Nanobody design against a bacterial PIN domain protein

The target was a bacterial nucleic-acid-binding protein containing a PIN domain. The site considered here was a largely helical surface with a few loop residues.

Target sequence: MRRILYDTNVILDVLLERQPHFGASAAALDAVGRGSVEGYVSAHAVTTIAYLLERRLGSARSRKALADLLSKMRVAPVTDAVIRQALNSRINDFEDAVCHAAAVEADVSMIVTRNAADFSKGAVPAVLPEVFRG

The starting binder was a 121-residue nanobody, numbered sequentially along its chain: QVQLVESGGGSVQAGGSLRLSCAASGVTLSDYNMGWFRQAPGKQREFVAAIPRFLGLTYYADSVKGRFTITRDNAKNTMYLQMDSLKPEDTAVYYCNADPNLGPGDDDNYWGQGTQVTVSS

Backbone model:
């Protein structure tokens, strides 16, 4: 079963109903829901998602949304090694470099992101939610 | 064999409330992305509300946001649509939908037969 990492914005598109991206991001994440792929989210993305959900939905709804996410998603660890690999990465944006390094360490085969070009220097392929087929 | 049976439709005056039910058999409702659609006479079918199987936050068409609430009772294998502050423009046949896959090609969706909602002014 393919291991797919979903970046922060793809997950937020669904949780916060962000248009025009919601439809494509929801379809990409549905592969996790139906069990056709193993879905991953990086540990640093979880904390960002938690912060933004709390601000938008309040504590109770954000906790439920986070529990729903983690009921089917695996967390890609962000360790000392991941951060040091990201510092030496050819990927310009540091957050994206951390995401990619976490994907490498979790043996992820593909990253789903709205910013696929940002990952072009990385070894793990990245695709837009619109073209992902799970 | 999959069946979705809607109930709870009827006639109500504007400002009133109705609760629609969608009872599922032959499937476990939580395995699907569930939704409500409606079709008014002479119009195309339009989206009303959905509850995804994963990331289970509910979402709504702008025209019903704040007035309608979709819920799911997994123990009863039933989805509900609570419809408050009803307006004449809510008059339509309401359809329950179970979607096994989000994405291109909705060929595998299951639909109920529909229940009529009529809102008089």

On the target, the site included the hydrophobic side chains V14, L15, F22, L29, V32, L69 and M73, the small residues A26, A27 and G33, and the charged residues E17, D30, R34, D68 and K72. The structures and binding effects described here, however plausible, were computed and never measured. The starting nanobody could not be placed reliably on the target.

The first mutant carried R53K in CDR2 and G103S in CDR3; predicted binding diminished. Lysine kept the positive charge with fewer hydrogen-bond donors, and serine restricted a flexible glycine position. Neither design had a dependable placement, so contacts could not explain the decline.

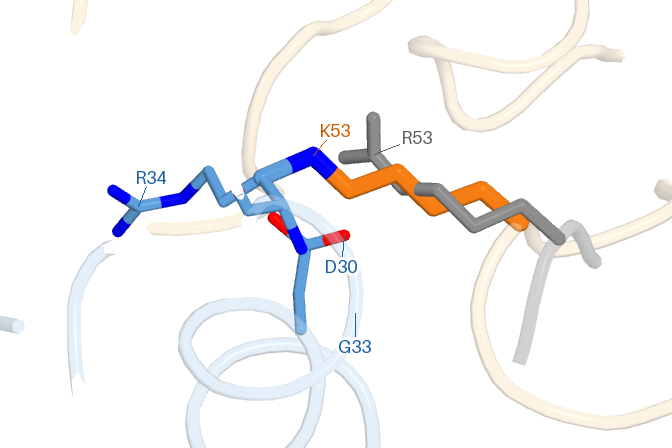
R53K near target D30, G33 and R34, with the old side chain in gray, the new one in orange and target residues in blue. The close-ups each come from a single predicted structure, whose polar contacts are dashed; only those that persist from model to model count as bonds in the text.

The mutant with F54G, L55H, Y59W and L102T was predicted to bind more weakly than the start, still the best design so far. Three hydrophobic side chains were removed or made polar while one aromatic ring was enlarged. Lost hydrophobic surface may have mattered, but the binding mode remained uncertain.

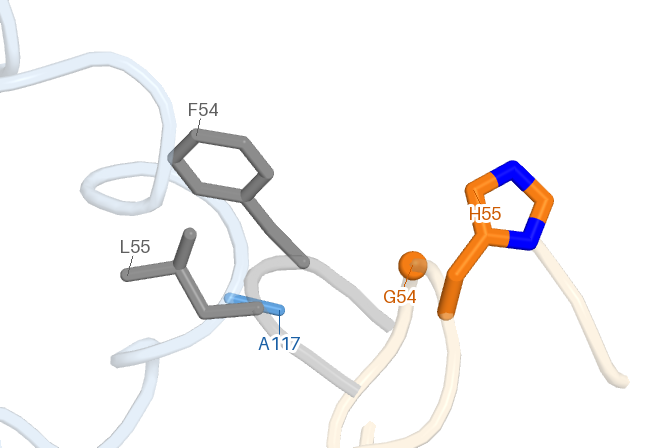
F54G and L55H near target A117, with the old binder laid onto the new pose.

For L55P, L57F, N101T and L102I, the prediction was that binding went down. Proline would constrain the CDR2 backbone, and both CDR3 substitutions introduced branching close to the main chain. No trustworthy complex emerged to show which of these mattered.

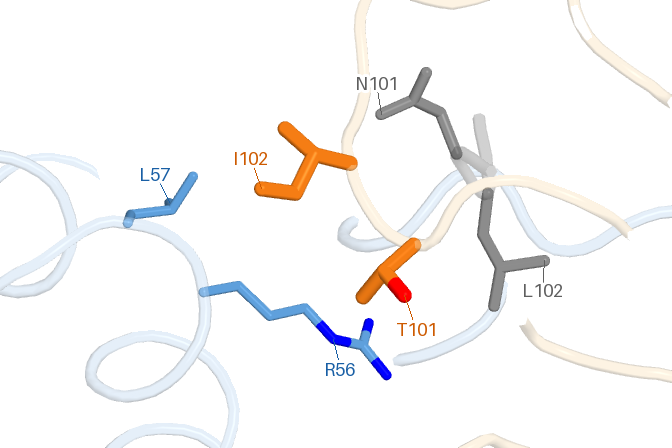
L102I and N101T near target R56 and L57, with the old binder laid onto the new pose.

Next, F54Y, L55F, T58L and N101S were examined, and modelled binding was diminished. This mutant made CDR2 bulkier and more aromatic while shortening a polar side chain in CDR3. The added bulk did not give the nanobody a defined position on the target.

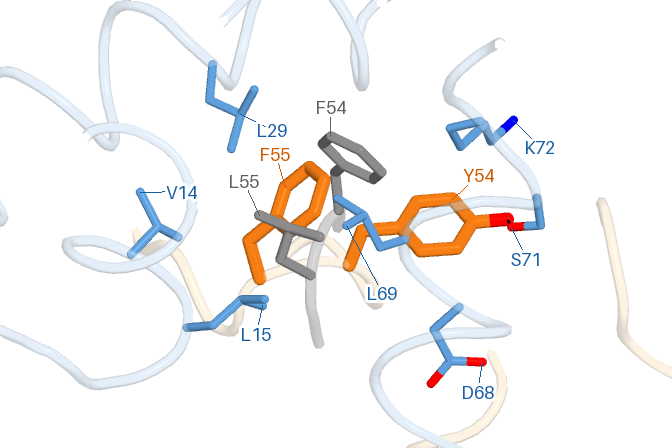
F54Y and L55F near target V14, L15, L29, D68, L69 and K72.

N33W in CDR1, paired with F54L in CDR2, was predicted to disfavor binding. A small polar amide became a large indole, and an aromatic ring became an aliphatic branch. With the orientation unresolved, neither substitution could be tied to a particular contact.

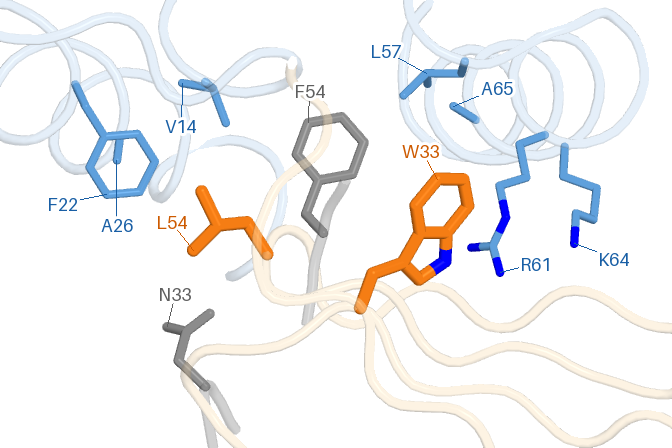
F54L and N33W near target V14, F22, A26, L57, R61, K64 and A65.

Following F54K and G103K, the binder was expected to hold the target less tightly. Each loop gained a long, positively charged side chain, at the cost of a ring in CDR2 and backbone freedom in CDR3. No reliable charge pairing could be identified for either lysine.

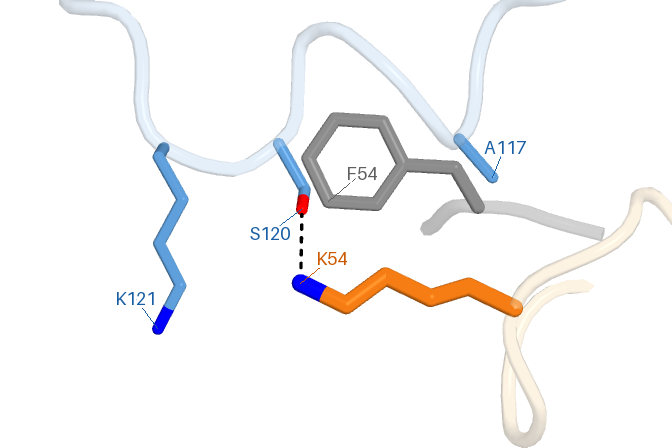
F54K near target A117, S120 and K121, with the old binder laid onto the new pose.

Another mutant combined G56R and T58E; computed binding diminished. It put opposite charges close together in CDR2 and removed a glycine that may have helped the loop turn. That explanation remained conjecture, since the complex was poorly defined.

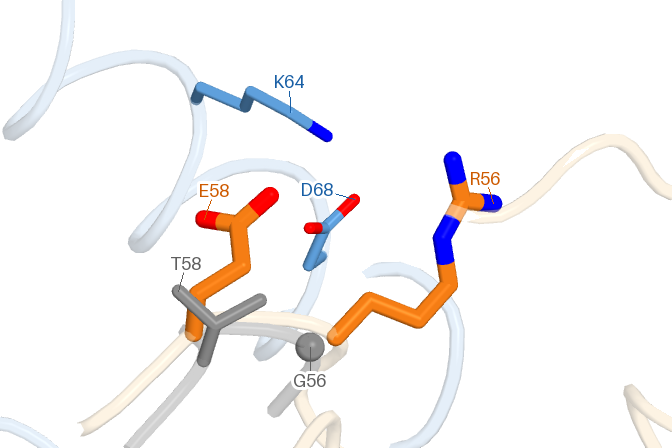
G56R and T58E near target K64 and D68.

Compared with the start, the P100D, N101S, D106S and D107E mutant was modelled as the weaker binder. These substitutions removed a proline and redistributed negative charge along CDR3. The nanobody still had no settled placement from which to read a cause.

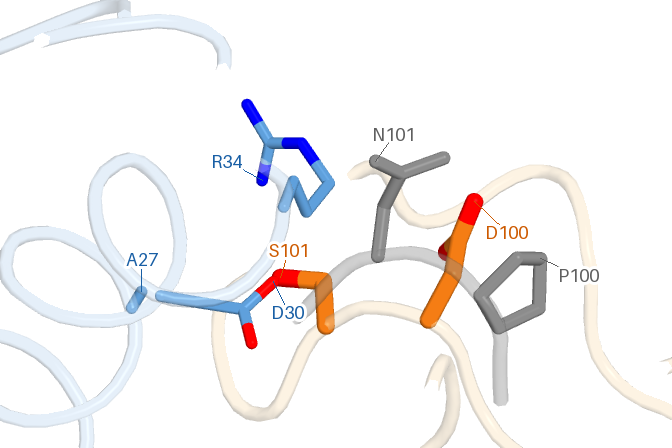
P100D and N101S near target A27, D30 and R34.

With R53T and L57H, predicted binding was down. CDR2 lost a long, positively charged side chain and exchanged a leucine for a more polar ring. Either change could have removed something useful, and the uncertain structures did not distinguish them.

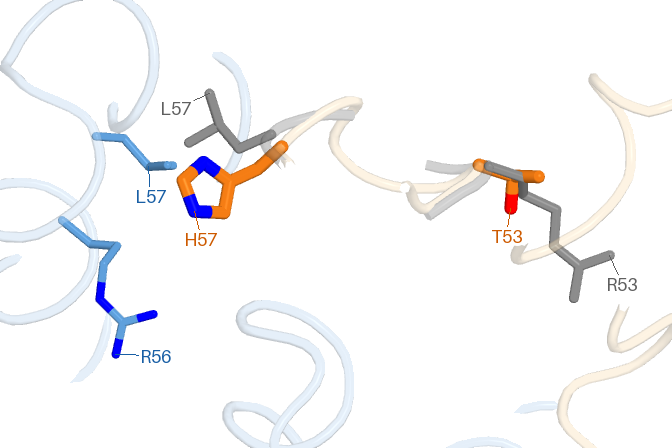
R53T and L57H near target R56 and L57, with the old binder laid onto the new pose.

When L55R, Y59R, P100V and N101M were examined together, computed binding was reduced. Two arginines replaced hydrophobic and aromatic surface in CDR2, while CDR3 became more hydrophobic. Arginine is costly to bury without a partner, although the model was too uncertain to show whether that happened.

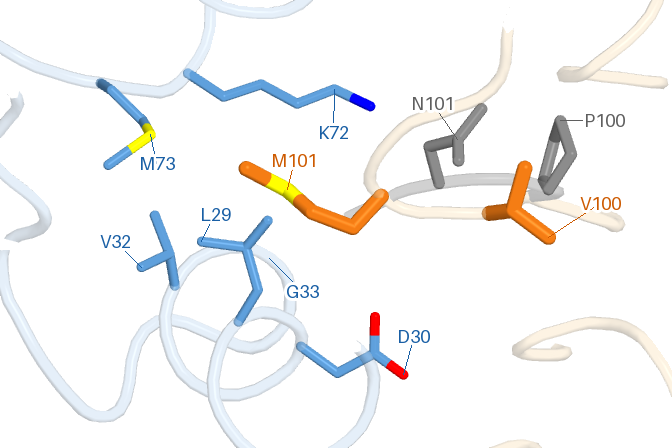
N101M and P100V near target L29, D30, V32, G33, K72 and M73, with the old binder laid onto the new pose.

Introducing L55I, L57I, Y59L and P104Y into the binding loops disfavored binding in the prediction. The isoleucines changed shape without changing size, while CDR2 lost a tyrosine and CDR3 gained one. Again, there were no dependable contacts to account for the result.

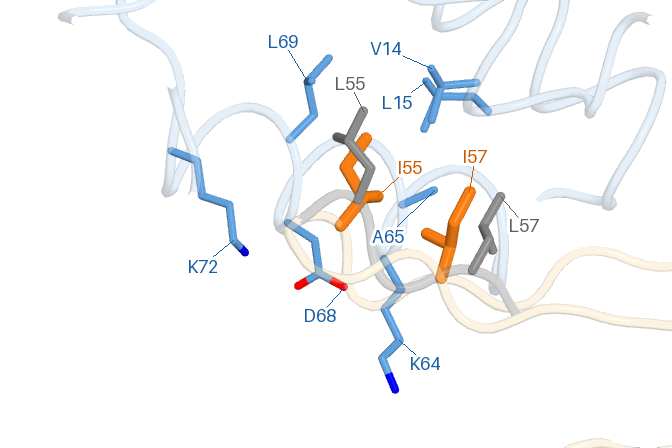
L55I and L57I near target V14, L15, K64, A65, D68, L69 and K72.

After F54G and N101K, the nanobody was expected to bind less tightly. Glycine removed the binder's aromatic side chain at position 54, and lysine added positive charge to CDR3. The binding mode stayed unresolved, and the unchanged start remained the best design so far.

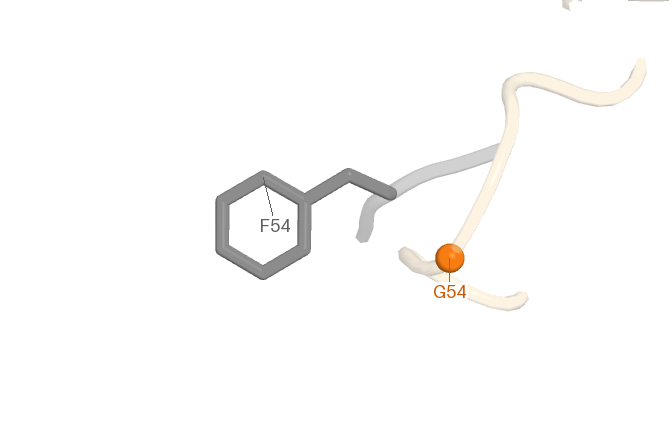
F54G, with the old binder laid onto the new pose and no target residue close enough to be drawn.

The next mutant carried P52L and N109D; predicted binding was greatly enhanced. Where the start had no reliable placement, this design had a defined one. Binder L52, in CDR2, only grazed target V14, F22 and A26, and binder D109, in CDR3, made no persistent contact with the target.

Such slight contacts did not explain so large a gain. Replacing proline restores a backbone amide hydrogen and permits more conformations, so CDR2 may have become able to present its other side chains to the helices. An indirect effect of D109 on CDR3 was also possible, and neither substitution was tried alone. Both were carried forward in the new best design so far.

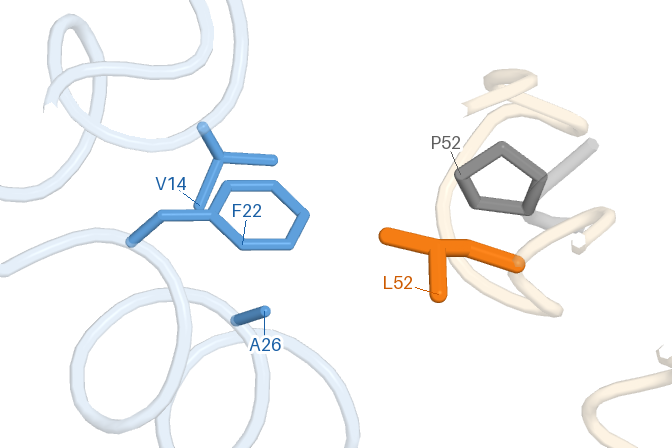
P52L near target V14, F22 and A26.

Set against that design, the L57I and N101D mutant was predicted to bind about equally well. Binder L57 had rested against target L15, whereas I57 lay against target V14 and F22, and binder Y59 lost its hydrogen bond to the backbone of target V14. Binder N101 had hydrogen-bonded to target R34. Aspartate turned this into a salt bridge but also brought a negative charge close to target D30.

Gains and losses plausibly cancelled. With target D30 and R34 about one helical turn apart, a charge attracted to one could readily be repelled by the other. This mutant was not kept.

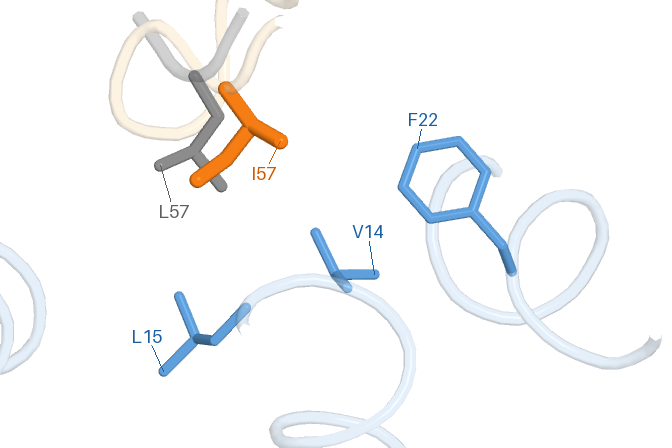
L57I near target V14, L15 and F22.

For L57I combined with D99R, P100D and P104R, predicted binding was up. Binder P104 had made no lasting target contact, but R104 lay against target A27 and hydrogen-bonded to the backbone of target F132. Arginine suited this spot because its aliphatic stem can cover a small hydrophobic residue while its tip reaches a backbone carbonyl. Binder P100 had brushed target D30, and D100 lightly touched both D30 and R34. Binder position 99 had no stable contact before or after.

As in the previous mutant, binder I57 exchanged target L15 for V14 and F22, and the bond from binder Y59 to the target V14 backbone was lost. Since that shift had accompanied no net gain before, the CDR3 changes seemed the likelier source. R104 offered the most visible explanation, but removing two prolines and altering the loop's charge could also have contributed. All four substitutions were carried forward.

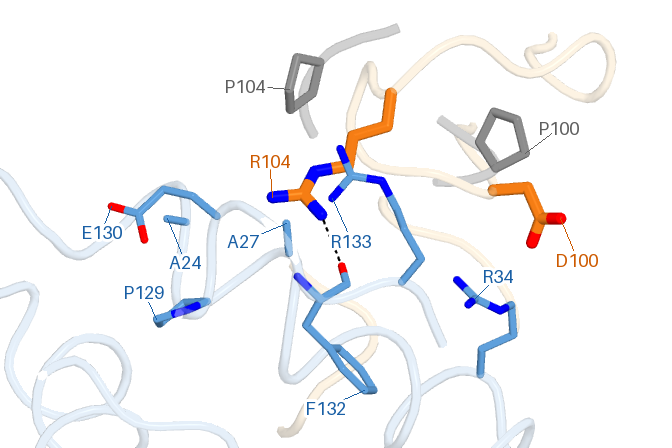
P104R and P100D near target A24, A27, R34, P129, E130, F132 and R133.

F54L and L102W were then examined, and modelled binding was greatly diminished relative to the best design so far. Binder F54 had nestled against target L29, V32, G33 and M73. Leucine retained L29 and G33 and reached target K72, but lost V32 and M73, while neighboring binder L55 lost its own contact with K72. In CDR3, binder L102 had fitted against target A26, A27 and D30, whereas tryptophan kept only A27.

Both replacements were hydrophobic, which pointed to shape as the problem. Leucine seemed too small to span the patch covered by the flat ring, and tryptophan too bulky to sit as closely against the helix. Their shares of the loss could not be separated, and neither was kept.

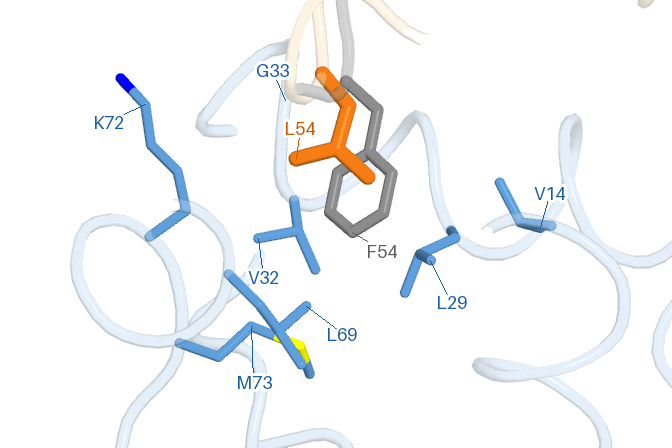
F54L near target V14, L29, V32, G33, L69, K72 and M73.

R53T and Y59R, both within CDR2, were predicted to disfavor binding strongly. Binder R53 had formed a salt bridge with target D30 and lain along G33 and R34, despite the like charge of R34. Binder Y59 had hydrogen-bonded to target Q19 and leaned on F22. After the substitutions, the nanobody could no longer be placed with confidence.

Threonine lacks the reach and charge for that salt bridge, and a flexible arginine was probably a poor replacement for tyrosine's ring and hydroxyl. Either loss, or both, could have unsettled the interface. The best design so far was unchanged.

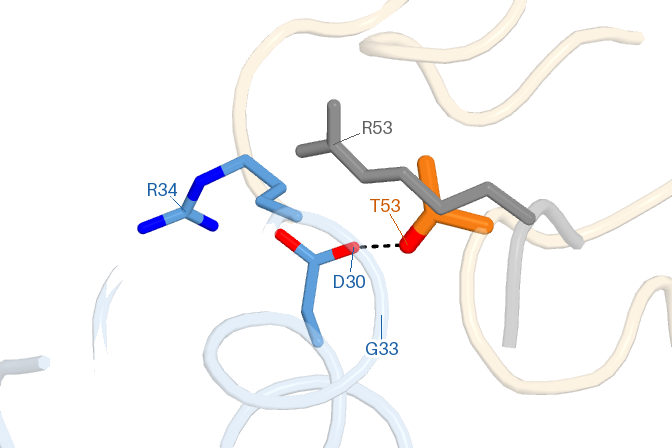
R53T near target D30, G33 and R34.

Following N101D and D107E, the binder was expected to bind about as tightly as the best design so far. In this background, binder N101 only skimmed target D30 and R34, and D101 made no consistent contact. Binder position 107 had no steady partner with either acid. The salt bridge seen earlier for D101 did not recur, perhaps because the surrounding loop had changed. These substitutions were not retained.

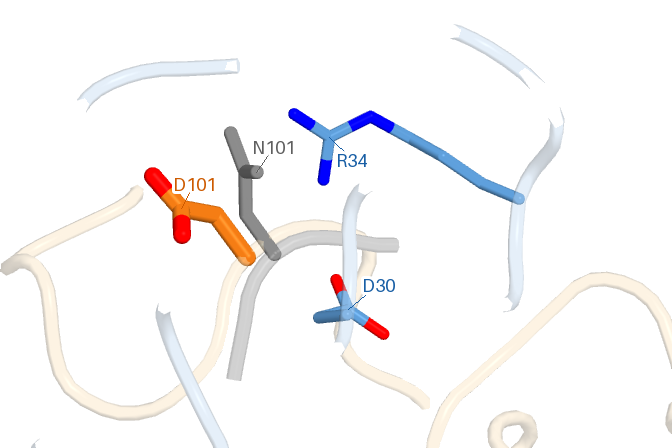
N101D near target D30 and R34.

The best design overall carried P52L, L57I, D99R, P100D, P104R and N109D. It was predicted to bind far better than the start, with a moderately confident interface.

Final sequence: QVQLVESGGGSVQAGGSLRLSCAASGVTLSDYNMGWFRQAPGKQREFVAAILRFLGITYYADSVKGRFTITRDNAKNTMYLQMDSLKPEDTAVYYCNARDNLGRGDDDDYWGQGTQVTVSS

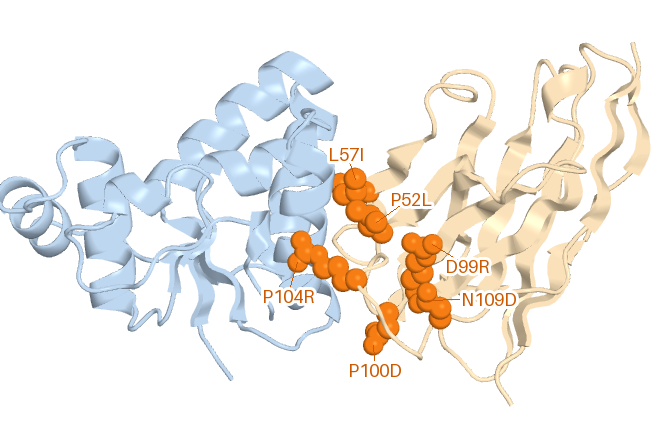
The whole final complex, with the target in pale blue, the binder in pale orange and side chains that differ from the start as orange spheres.

For this target, the predictions favored a hydrophobic CDR2 face supported by polar contacts. That meant an aromatic F54 against target L29, V32, G33 and M73, an aliphatic L55 against target D68, L69 and K72, and an isoleucine or leucine at 57 near target V14 and L15. Binder Y59 supplied a ring for target F22 and a hydrogen bond to Q19. Target D30 was met by a salt bridge from binder R53 and a hydrogen bond from N33, while binder framework residue K65 paired with target E17. In CDR3, the favored design had a medium-sized L102 over target A26, A27 and D30, and a long hydrogen-bond donor, R104, reaching the backbone of target F132.

The predictions also favored keeping binder L52 and D109 together, and R99 and D100 alongside R104, since their separate contributions were unresolved. They argued against shrinking F54 while enlarging L102, and against giving up R53 together with Y59. Every mutant that replaced binder R53, F54, L55, Y59 or L102 fared worse, although always with other substitutions present. Mutants with an acid at binder position 101, near the opposing charges of target D30 and R34, offered no predicted advantage.